# Shaping a minibinder against a Cuniculiplasma TPR protein

The target is a tetratricopeptide repeat (TPR) protein from Cuniculiplasma, or possibly one domain of it. Its binding site spans several helices and an acidic loop, with nonpolar side chains bordered by charged ones.

Target sequence: MGFLSLRRNRTKSAVVNLESENDRIEPYMVKVLEKDHEKRTMNYEKNSSLAYEYVSSSLILAEVYAKIGKMDDARKLLDSSKNEIDKIESVEKRNTMETLYGKVEKRIH

The starting minibinder has 71 residues and meets the target through its first and third helices: VRSLLERALMSDNPREALAEVRSAYRRTRRALREARRSGSPAARRLRRIARNYTVMMAFLQGQVEDEERAQ

All structures and effects described here come from comparing computer predictions, not from measurement. Each step alters the working design, the best one found up to that point.

## Contacts along both helices

Leu9Thr shortens a first-helix leucine that rests against target Tyr28 and Val32. By the model's reckoning, the variant is a far stronger binder than the starting design. Threonine keeps both neighbours, while binder Glu6 and Met10 gain contacts with target Tyr28. The smaller side chain may let the helix settle more snugly. This variant becomes the working design.

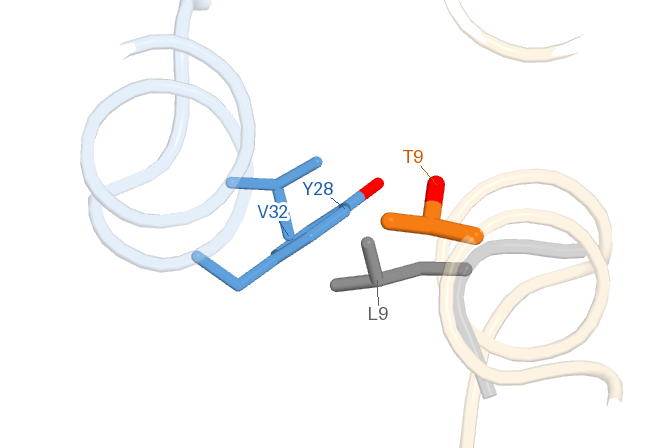
Leu9Thr beside target Tyr28 and Val32, with the old binder overlaid on the new pose, the old side chain gray, the new one orange and target residues blue. The close-ups each come from a single predicted structure, whose polar contacts are dashed; some don't hold up in repeat predictions, and the text doesn't count them.

Asp66Gln neutralizes a third-helix aspartate that forms salt bridges with target Lys39 and Arg40. The predicted outcome for binding is a steep decline. The variant cannot be placed reliably on the target, which suggests that these charge pairs anchor the helix. Asp66 stays.

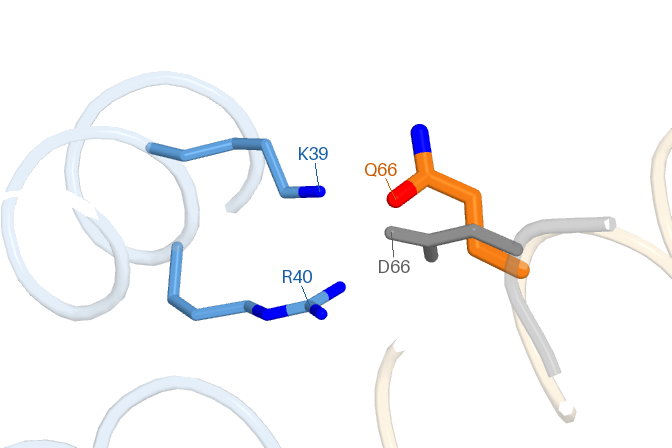
Asp66Gln overlaid on the earlier pose, with target Lys39 and Arg40.

Tyr53Leu and Phe59Leu together remove two rings from the third helix, the first touching target Glu21 and the second target Val32 and Asp36. With these swaps, the binder is expected to bind much less tightly. No dependable arrangement emerges. Leucine may cover too little surface, although neither swap can be blamed alone. Both rings are retained.

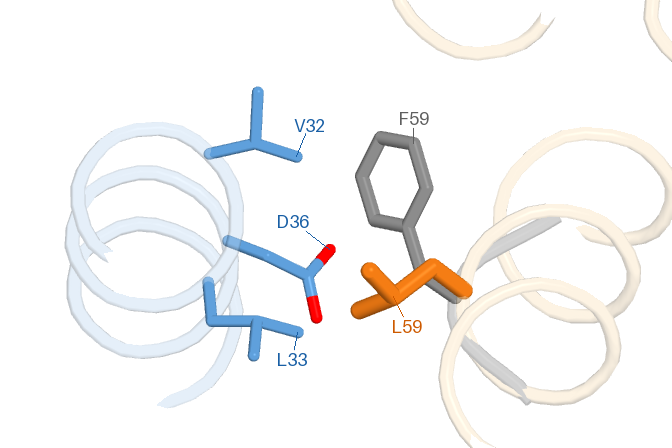
Phe59Leu overlaid on the earlier pose, with target Val32, Leu33 and Asp36.

## Charged neighbours and the interface rim

Consider Arg51Glu, which reverses the charge of a third-helix arginine lying against the equally positive target Lys67. Relative to the working design, the computed affinity is raised. Glutamate forms salt bridges with target Lys67 and Arg107, so attraction probably replaces repulsion. The swap is carried forward.

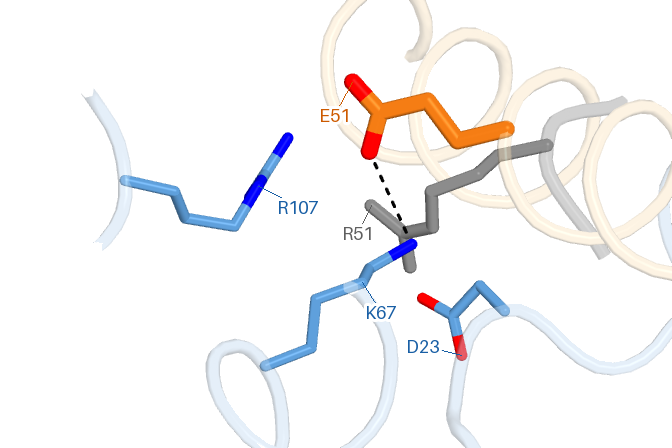
Arg51Glu with target Asp23, Lys67 and Arg107.

Glu65Met replaces a glutamate late in the third helix that only grazes target Tyr52. For this variant, the predicted affinity holds about steady. Methionine leans on that tyrosine, but the added nonpolar contact apparently brings little net benefit, and the swap is not adopted.

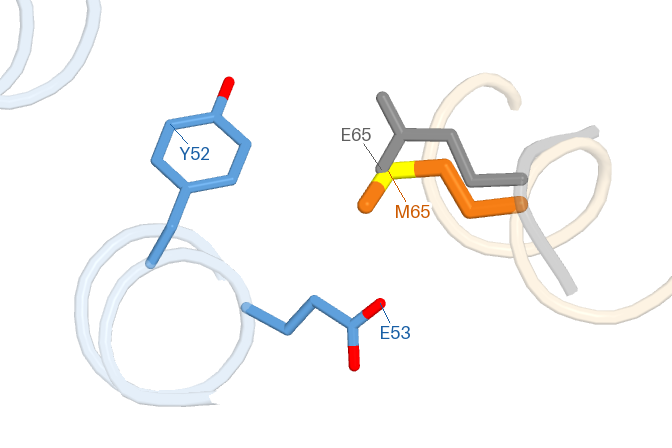
Glu65Met with target Tyr52 and Glu53.

Leu4Lys puts a charge on a first-helix residue whose backbone hydrogen-bonds to target Glu21. If it is built in, the target is predicted to find the binder a looser partner. The backbone bond survives, and target Leu33 trades contact with binder Met56 for binder Val55. These changes do not clearly explain the decline. Leucine stays.

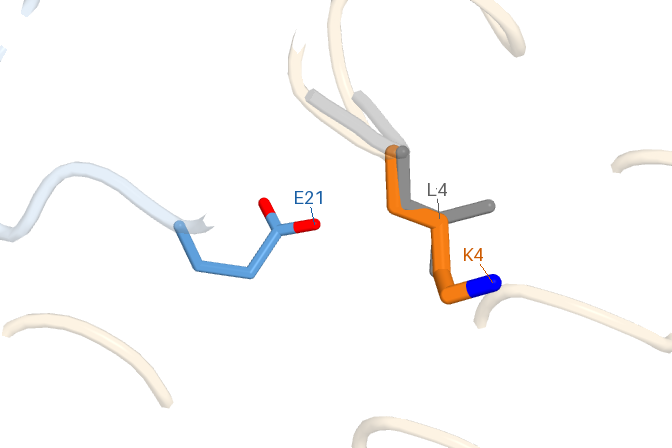
Leu4Lys with target Glu21.

Ala58Lys lengthens a third-helix residue that sits against target Ile60. By the model's reckoning, the variant is about as good a binder as the working design. Lysine preserves that contact but approaches the like charge of target Lys103, a cost its flexibility may soften. Alanine is retained.

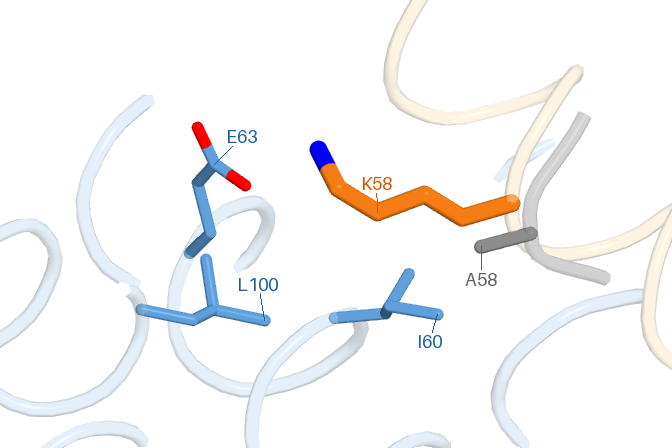
Ala58Lys with target Ile60, Glu63 and Leu100.

Glu6Asp shortens a first-helix glutamate that lies against target Tyr28 and hydrogen-bonds to it through the binder backbone. The modelled outcome for binding is a decline. Aspartate loses both interactions and merely brushes target Asn22 and Glu26. Since the charge is unchanged, reach probably matters here, and glutamate stays.

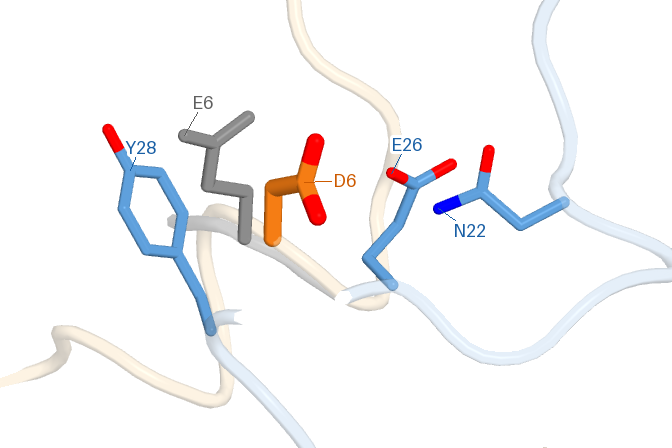
Glu6Asp with target Asn22, Glu26 and Tyr28.

Ala42Asp adds a charge at a third-helix position with no consistent target contact. With it, the binder is expected to bind about as tightly. Aspartate finds no partner either, and the salt bridge from binder Arg45 to target Asp23 disappears at no evident cost. The swap is set aside.

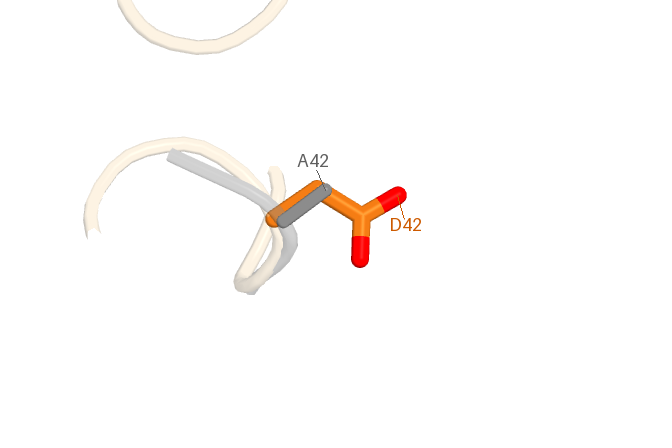
Ala42Asp, with no target residue near enough to be drawn.

## The nonpolar centre

Consider Met56Gln, which makes a third-helix residue polar where it nestles against target Met29 and Leu33. Relative to the working design, the predicted affinity is sharply lowered. Glutamine instead hydrogen-bonds to target Asn22, and the binder shifts, losing hydrogen bonds to target Glu21. An amide is probably a poor match for this greasy patch. Methionine remains.

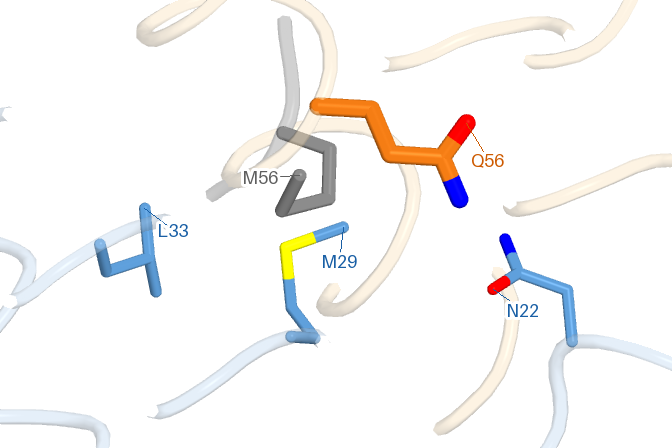
Met56Gln with target Asn22, Met29 and Leu33.

Val55Tyr and Gln63Leu arrive together on the third helix. The valine only skims target Leu33, Ile60, Glu63 and Val64, while the glutamine hydrogen-bonds to target Asp36. For this variant, the computed affinity improves. Tyrosine fits against target Ile25, Ile60, Glu63 and Val64, and hydrogen-bonds to target Glu63 and Lys67. Leucine gives up the glutamine's bond and scarcely reaches target Lys39 and Arg40, and binder Glu51 loses its bridge to target Arg107. The ring plausibly fills space that valine left empty, but this step cannot separate the two swaps. Both enter the working design.

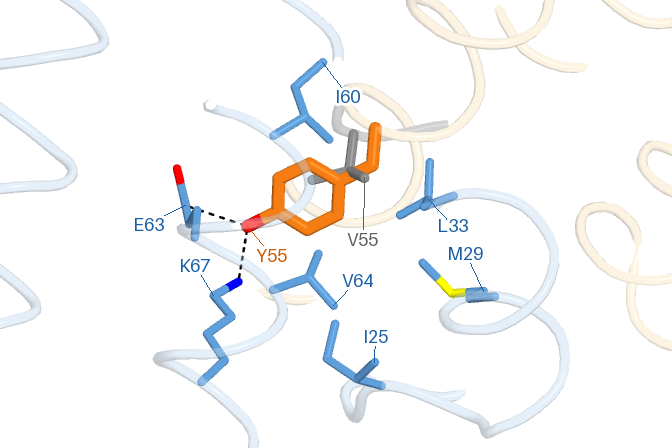
Val55Tyr among target Ile25, Met29, Leu33, Ile60, Glu63, Val64 and Lys67.

## The binder's amino terminus

Leu4Val trims the residue whose backbone bonds to target Glu21. The target is predicted to find this binder an essentially unchanged partner. The bond persists, as it can without help from the side chain, and binder Tyr53 adds a hydrogen bond to the same glutamate. The working design keeps leucine.

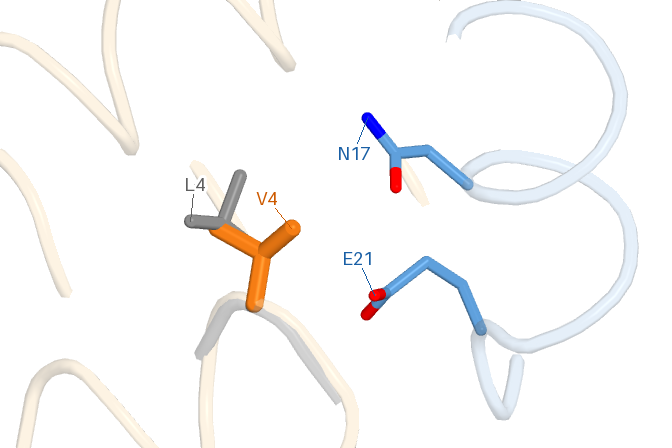
Leu4Val with target Asn17 and Glu21.

Ser3Gly removes a loop side chain that touches target Glu21 and hydrogen-bonds to target Tyr28. By the model's reckoning, the variant is a weaker binder than the working design. Glycine makes no lasting contact, the binder moves, and its Leu4 and Glu6 lose their backbone bonds to the target. Serine seems to hold this end in position, and it stays.

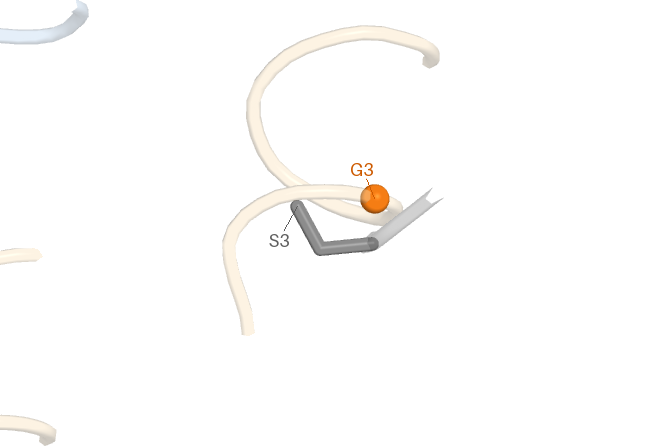
Ser3Gly, with the old binder overlaid on the new pose and no target residue near enough to be drawn.

Glu6Arg reverses the charge of the glutamate that lies against target Tyr28. The predicted outcome for binding is a large decline. Arginine still touches the ring, but the backbone hydrogen bond is gone. The binder shifts, pairing its Arg2 with target Glu26 while its Arg45 loses contact with target Glu21 and Asp23. Alongside the aspartate result, this suggests that both length and charge matter. Glutamate is retained.

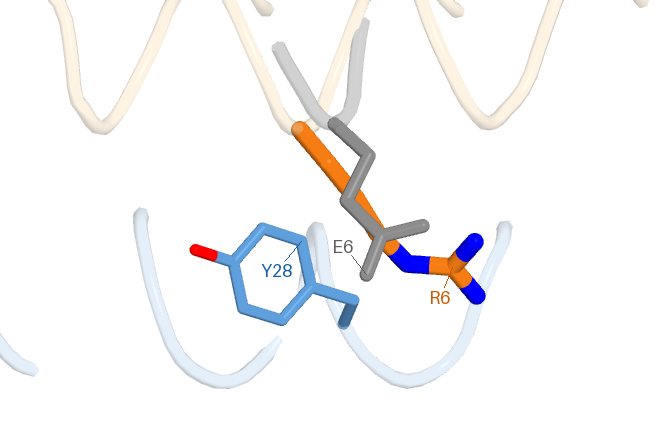
Glu6Arg with target Tyr28, the old binder overlaid on the new pose.

## The middle of the third helix

Glu51Tyr replaces the glutamate that pairs with target Lys67 while lying near the negative target Glu63. With it, the binder is expected to bind far less tightly. The model finds no trustworthy placement. As both arginine and tyrosine fare worse than glutamate, a negative charge here is probably valuable, and it is kept.

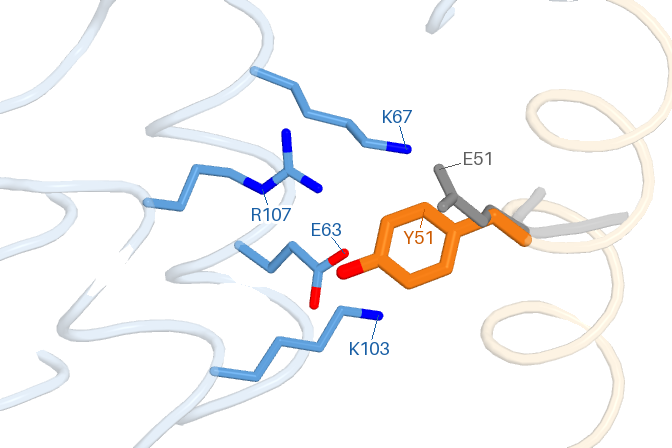
Glu51Tyr overlaid on the earlier pose, with target Glu63, Lys67, Lys103 and Arg107.

Consider Met56Phe with Ala58Gly, where the methionine contacts target Met29 and the alanine now only brushes target Ile60. Relative to the working design, the modelled affinity is greatly lowered. No reliable complex is available to show why. The rigid ring may crowd the interface, glycine may loosen the helix, or both. Neither swap is adopted.

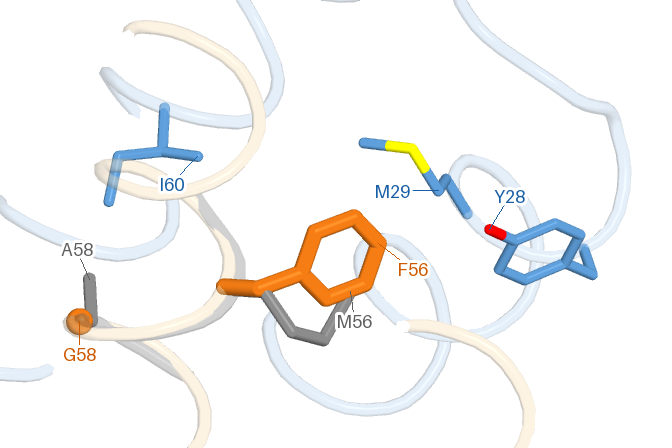
Met56Phe and Ala58Gly overlaid on the earlier pose, with target Tyr28, Met29 and Ile60.

## The interface as a whole

The best design carries Leu9Thr, Arg51Glu, Val55Tyr and Gln63Leu. Its interface is modelled with confidence, and it is predicted to bind far better than the starting design.

Final sequence: VRSLLERATMSDNPREALAEVRSAYRRTRRALREARRSGSPAARRLRRIAENYTYMMAFLQGLVEDEERAQ

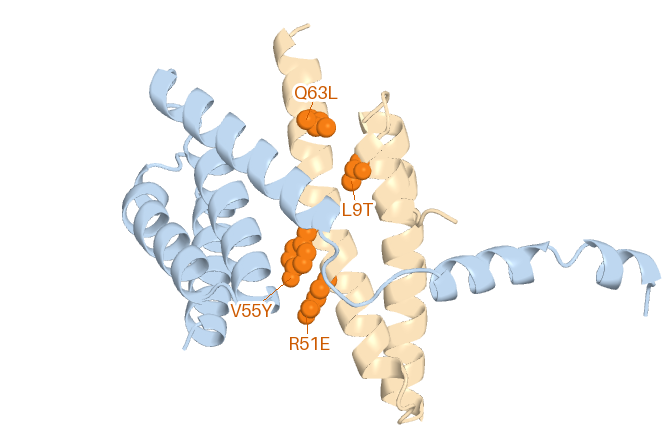
The final complex, with the target pale blue, the binder pale orange and the side chains that differ from the start as orange spheres.

Near the binder's amino terminus, the predictions favor a close fit around target Tyr28: a hydrogen-bonding serine at position 3, a glutamate at 6 and a compact threonine at 9. Binder position 4 accepts leucine or valine better than lysine.

On the third helix, they favor an acid at 51 facing target Lys67, a flexible nonpolar methionine at 56 against target Met29, and an aspartate at 66 between target Lys39 and Arg40. They also favor tyrosine at 55, tested only alongside leucine at 63, and aromatic rings at 53 and 59, tested only as a pair. The swaps tried singly at binder positions 42, 58 and 65 make little predicted difference. The changes to avoid, by these predictions, are removing the side chain at 3, shortening or reversing the acid at 6, giving up the negative charge at 51 or 66, and putting a polar amide at 56.